The binder covers a largely hydrophobic helix on a STAS/SEC14 domain-containing protein from Polyangium fumosum, along with a neighboring loop and the start of another helix. Arginines sit around the rim of this surface.

The target sequence, which may be one domain of the protein: MSAVRDESFAIIEEPDLAIAHYVGHVTGDDVRRLTAIRRRFSDGKPYVFLIIDLHRMVHLSSEARRVASETSGTPDDDVTIHGVAIVGARYQFRVLGSMLFRAIQLLRRTTGFPVRFLDTHTEARAWFEERRRELGLRRPGAVGPLDP

The starting design, a 75-residue minibinder with three helices: SVLRRFNEWIDNLPEDLRSNPEEIGRTFIEEIDEMFEEIFERLEDGDDDDDDDDFSEDLLDRFADRAEAFLEELQ

All structures here are computed, and each outcome is a predicted shift in binding rather than a measurement. Every variant is made from, and compared with, the best design so far, called the reference. Changes are always to the binder.

The first variant changes phenylalanine 28 to tryptophan, glutamate 37 to glycine, leucine 60 to arginine and alanine 64 to methionine. Predicted binding is far weaker. In the reference, Phe28 of helix 2 rests on target Met99 and Ala103, and Glu37 forms a salt bridge with target Arg65. On helix 3, Leu60 lies against target Tyr91, Gln92 and Val95, while Ala64 grazes the surface. The variant cannot be placed reliably, and no single change can be blamed.

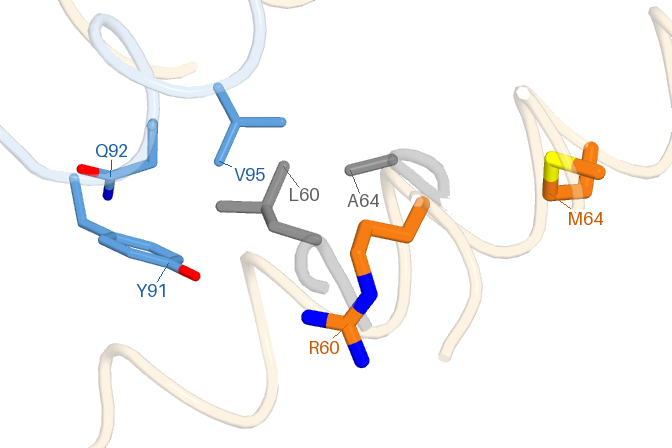
Leucine 60 to arginine and alanine 64 to methionine, overlaid on the earlier pose, with old side chains gray, new ones orange, and target Tyr91, Gln92 and Val95 blue. In every panel, a dashed line is a polar contact in that particular model; only those that persist from model to model count as bonds in the text.

Changing isoleucine 32 to methionine and leucine 71 to glutamate makes predicted affinity fall sharply. Ile32 of helix 2 sits on target Leu96, and Leu71 of helix 3 skims the target between Met99 and Leu106. No dependable bound structure emerges. Either the more flexible methionine or the new charge beside a hydrophobic patch could be responsible.

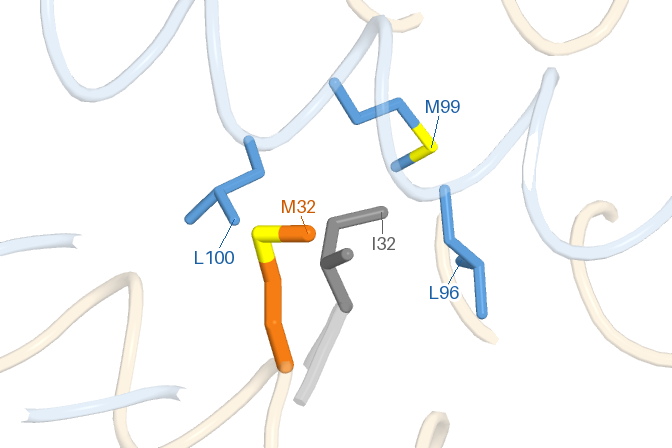
Isoleucine 32 to methionine, with target Leu96, Met99 and Leu100.

With phenylalanine 36 changed to asparagine, the design is much less likely to bind, by the model. The ring, in helix 2, lies against target Arg65, Phe93 and Leu96, and without it the binder has no convincing placement. A small polar amide probably cannot cover the nonpolar surface that the ring buries.

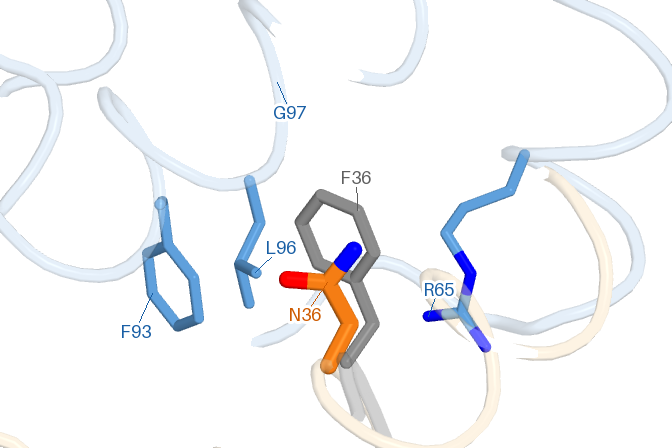
Phenylalanine 36 to asparagine, with target Arg65, Phe93, Leu96 and Gly97.

Serine 19 to aspartate comes out ahead in the prediction and becomes the reference. Neither side chain, early in helix 2, keeps a steady contact with the target, but the binder shifts position. Helix 1 now engages: Leu3 meets target Ser98, Phe6 meets target Met99, and Asn7 hydrogen-bonds to target Arg102. In exchange, Phe28 leaves target Met99 and Ala103, and Glu57 leaves target Tyr91. The contacts do not explain why aspartate brings this about.

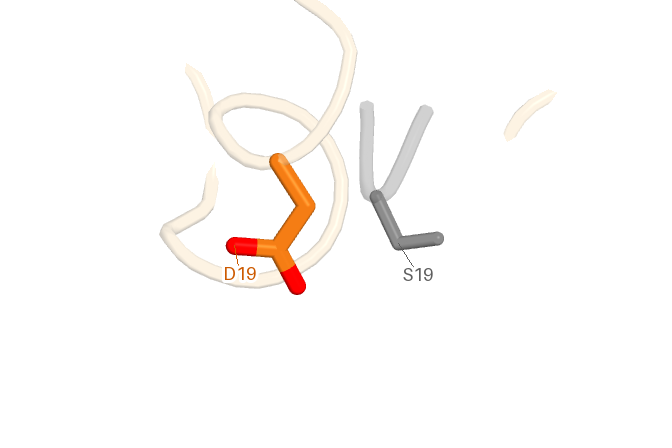
Serine 19 to aspartate, with the old binder overlaid on the new pose and no target residue near enough to draw.

Glutamate 37 to aspartate leaves predicted affinity about level, and the reference stands. Both acids form the salt bridge to target Arg65, which suggests that chain length matters little here.

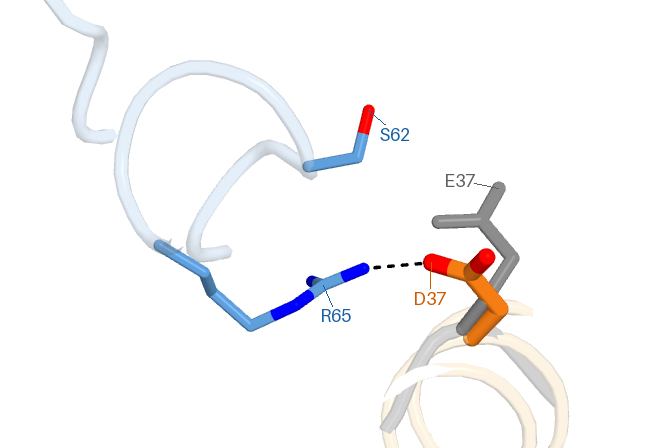
Glutamate 37 to aspartate, with target Ser62 and Arg65.

Phenylalanine 63 to leucine is predicted to destabilize the complex. From helix 3, leucine still touches target Met99 as the ring does, but binder Asn7 loses its hydrogen bond to target Arg102. The larger ring may help hold the helices in an arrangement that allows that bond.

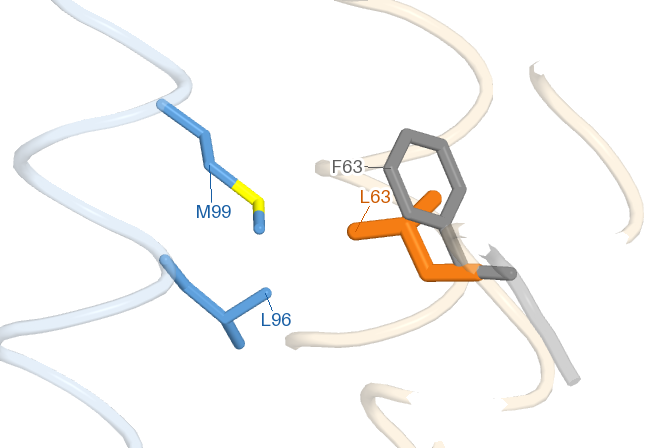
Phenylalanine 63 to leucine, with target Leu96 and Met99.

For isoleucine 29 to phenylalanine, predicted binding is much weaker. Ile29 of helix 2 nestles among target Leu100, Ala103, Ile104 and Leu107, whereas the variant finds no well-defined position. Since both residues are hydrophobic, the likely problem is shape, with a broad ring crowding a space that suits isoleucine.

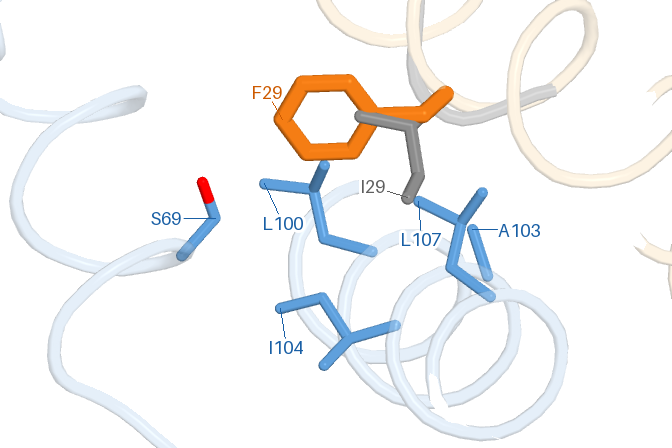
Isoleucine 29 to phenylalanine, with target Leu100, Ala103, Ile104 and Leu107.

Methionine 35 to valine comes out far behind in the prediction. Met35 reaches from helix 2 to target Leu96, and with valine the binding mode becomes uncertain. Valine may be too short to make this contact, and its branching next to the backbone is also less favorable in a helix.

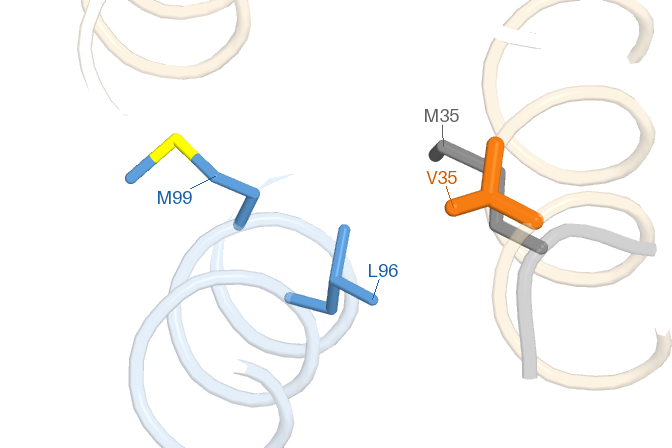
Methionine 35 to valine, with target Leu96 and Met99.

The next variant pairs glutamate 37 to aspartate with leucine 43 to glutamate. Predicted affinity rises, and both changes are carried forward. Asp37 keeps the bridge to target Arg65. Position 43, late in helix 2, trades a hydrophobic contact with target Phe93 for a salt bridge with target Arg90. Because Asp37 alone makes little difference on the same reference, the gain probably comes from Glu43 and its charge pair at the rim.

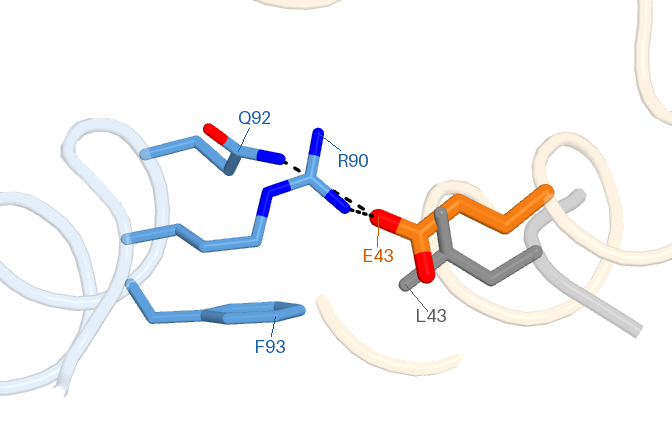
Leucine 43 to glutamate, with target Arg90, Gln92 and Phe93.

Glutamate 22 to proline is predicted to destabilize the complex greatly. Both residues, in the early part of helix 2, lie against target Leu107 and Arg109, so the contacts do not account for the loss. One possibility is backbone strain, since the new proline directly follows binder Pro21.

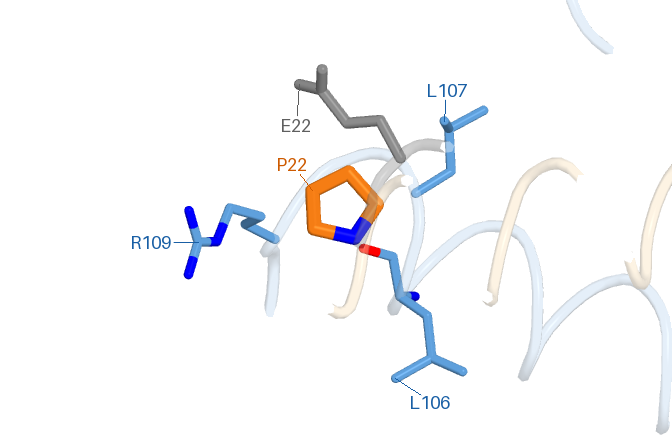
Glutamate 22 to proline, with target Leu106, Leu107 and Arg109.

Another variant combines glutamate 22 to arginine, methionine 35 to phenylalanine, phenylalanine 36 to tryptophan and glutamate 43 to asparagine. By the model it is far less likely to bind, and its placement is unresolved. It removes the acid that pairs with target Arg90, puts a positive charge near target Arg109, and enlarges side chains that rest on target Leu96. Any of these could contribute.

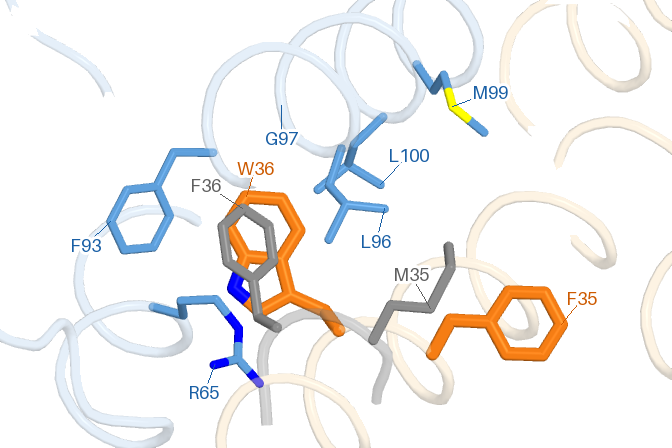
Phenylalanine 36 to tryptophan and methionine 35 to phenylalanine, with target Arg65, Phe93, Leu96 and Met99.

When phenylalanine 40 is changed to aspartate, predicted affinity falls steeply. The ring, on helix 2, covers target His59, Leu60 and Phe93, and of these aspartate retains only His59. It gains a salt bridge to target Arg65, and binder Glu57 gains a hydrogen bond to target Tyr91. These polar contacts apparently cannot repay the lost hydrophobic burial.

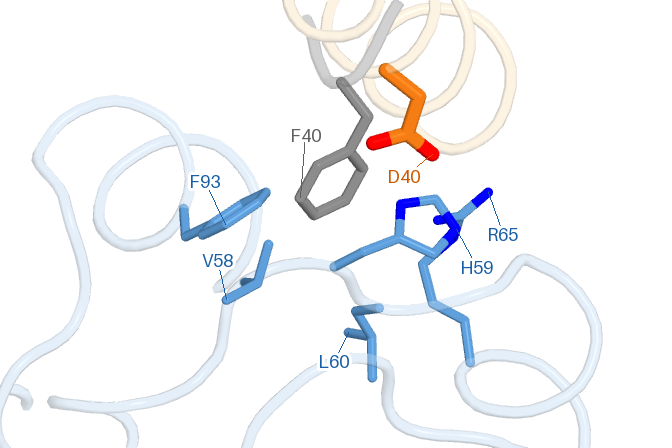
Phenylalanine 40 to aspartate, with target His59, Leu60, Arg65 and Phe93.

With proline 21 to glutamate and isoleucine 39 to valine, predicted binding is stronger, and this variant becomes the reference. Both positions are in helix 2. Position 21 stays on target Leu106 but loses target Arg109, while position 39 stays on target Phe93 but loses target Gln92. These losses do not explain the gain. Glutamate may suit the helix or the positively charged surroundings better than proline, but neither change is tested alone.

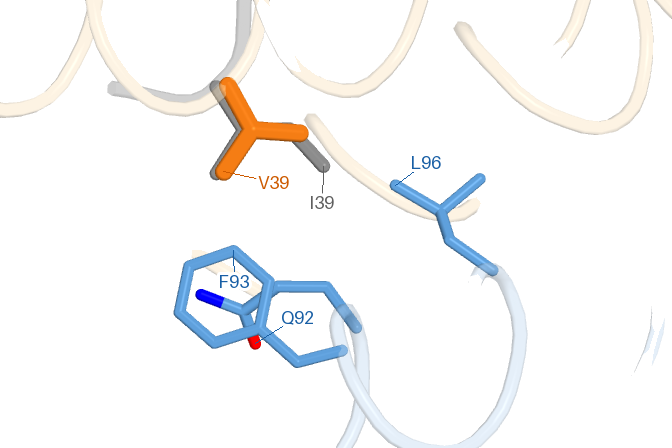
Isoleucine 39 to valine, with target Gln92, Phe93 and Leu96.

Isoleucine 10 to valine comes out roughly even in the prediction, so the reference is kept. From helix 1, either side chain reaches target Arg102 and Leu106, and the extra carbon of isoleucine seems dispensable.

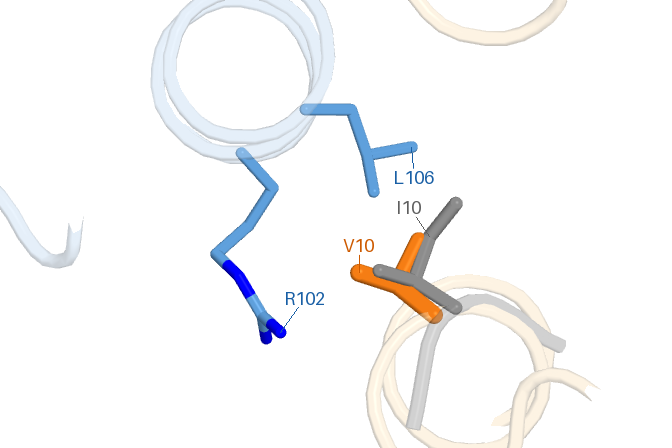
Isoleucine 10 to valine, with target Arg102 and Leu106.

The next variant changes isoleucine 10 to valine, glutamate 22 to proline, valine 39 to isoleucine and serine 56 to isoleucine. The set is predicted to stabilize the complex, and all of it is carried forward. Ser56 of helix 3 only brushes target Gln92, whereas Ile56 settles against target Tyr91 and Gln92. Ile39 regains target Gln92, Pro22 touches target Arg109 as well as Leu107, and Val10 keeps its partners.

Added burial around target Tyr91 and Gln92 is a plausible cause, though the credit cannot be divided. Pro22, so costly earlier, now follows glutamate instead of proline. That may make it tolerable, or the other changes may outweigh its cost.

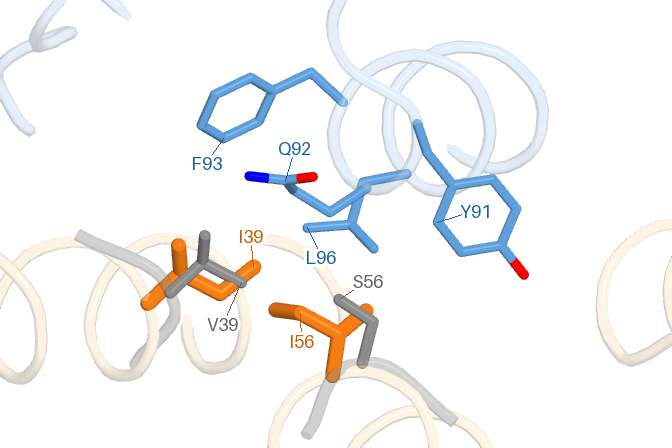
Valine 39 to isoleucine and serine 56 to isoleucine, with target Tyr91, Gln92, Phe93 and Leu96.

Arginine 18 to leucine together with isoleucine 29 to lysine makes predicted binding far weaker, with no reliable bound arrangement. Arg18 of helix 2 has only a glancing contact with target Arg109, while Ile29 lies among target Leu100, Ala103, Ile104 and Leu107. A charged lysine in that nonpolar cluster is the likelier cause, although the variant does not separate the changes.

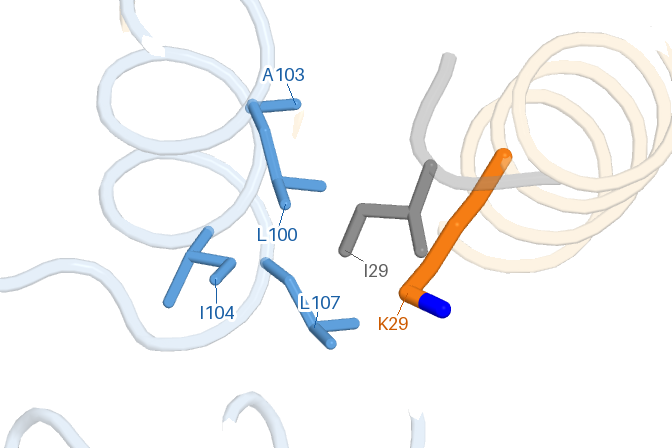
Isoleucine 29 to lysine, overlaid on the earlier pose, with target Leu100, Ala103, Ile104 and Leu107.

A variant with glutamate 21 to aspartate, isoleucine 32 to methionine, phenylalanine 40 to tyrosine and glutamate 43 to aspartate comes out far behind in the prediction. In the reference, Glu21 now pairs with target Arg109, and Glu43 with target Arg90. Ile32 lies on target Leu96, Met99 and Leu100, and Phe40 on target His59, Leu60 and Phe93. The variant has no trustworthy position for comparison. The shorter acids may fall short of their partners, or the tyrosine hydroxyl may fit poorly. Met32 appears in both this large predicted loss and an earlier one, but never alone.

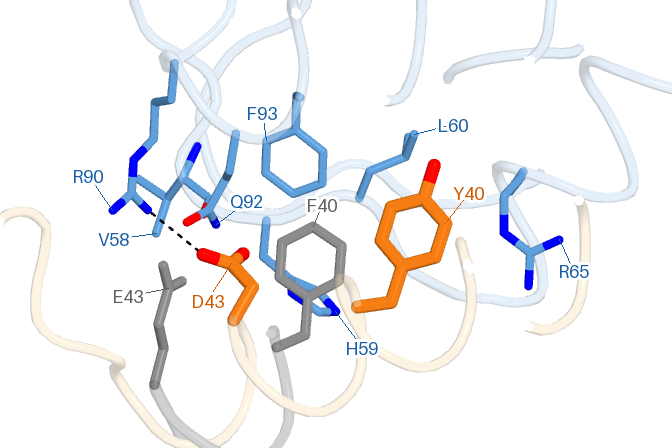
Phenylalanine 40 to tyrosine and glutamate 43 to aspartate, with target His59, Leu60, Arg90 and Phe93.

On changing valine 10 to histidine and arginine 18 to lysine, predicted affinity falls a long way. His10 still touches target Arg102 and Leu106, and Lys18 makes a backbone hydrogen bond with target Arg109. However, binder Asp11 loses its salt bridge to target Arg102, and Ile56 loses target Tyr91. The bulkier, more polar histidine may unsettle the fit, but its effect is not isolated.

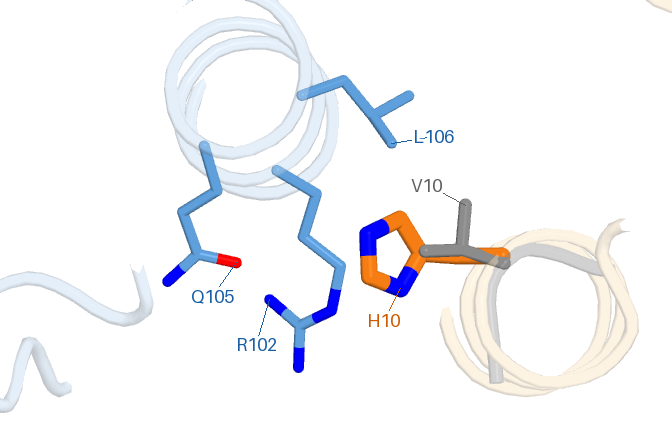
Valine 10 to histidine, with target Arg102, Gln105 and Leu106.

The best design overall is the reference that introduces Ile56, and its predicted binding is far stronger than that of the start. It differs from the start by Val10, Asp19, Glu21, Pro22, Asp37, Glu43 and Ile56.

Its sequence: SVLRRFNEWVDNLPEDLRDNEPEIGRTFIEEIDEMFDEIFEREEDGDDDDDDDDFIEDLLDRFADRAEAFLEELQ

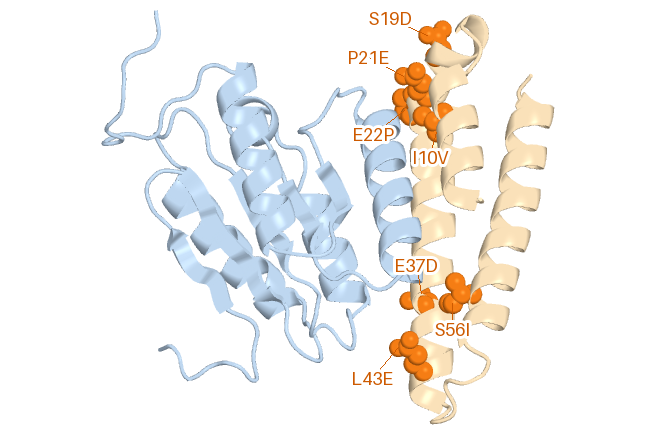
The whole final complex, with the target pale blue, the binder pale orange, and side chains that differ from the start as orange spheres.

The predictions favor a binder whose helix 2 lays a closely fitted hydrophobic face along the target helix. Ile29, Ile32, Met35 and Ile39 supply the aliphatic side chains, and Phe36 and Phe40 supply rings around target Phe93. The flanking helices add Phe6 and Phe63 on target Met99, valine or isoleucine at 10 by target Leu106, and Ile56 by target Tyr91.

At the rim, they favor acids facing the target's arginines: Asp33 and either acid at 37 for Arg65, Glu43 for Arg90, Asp11 for Arg102, and Glu21 for Arg109. Binder Asp19 is favored without any steady contact. The predictions argue against small polar residues at 36 or 40, even when a salt bridge results, and against phenylalanine at 29, valine at 35 and leucine at 63. With less certainty, they also disfavor a charge at 29, methionine at 32 and consecutive prolines at 21 and 22.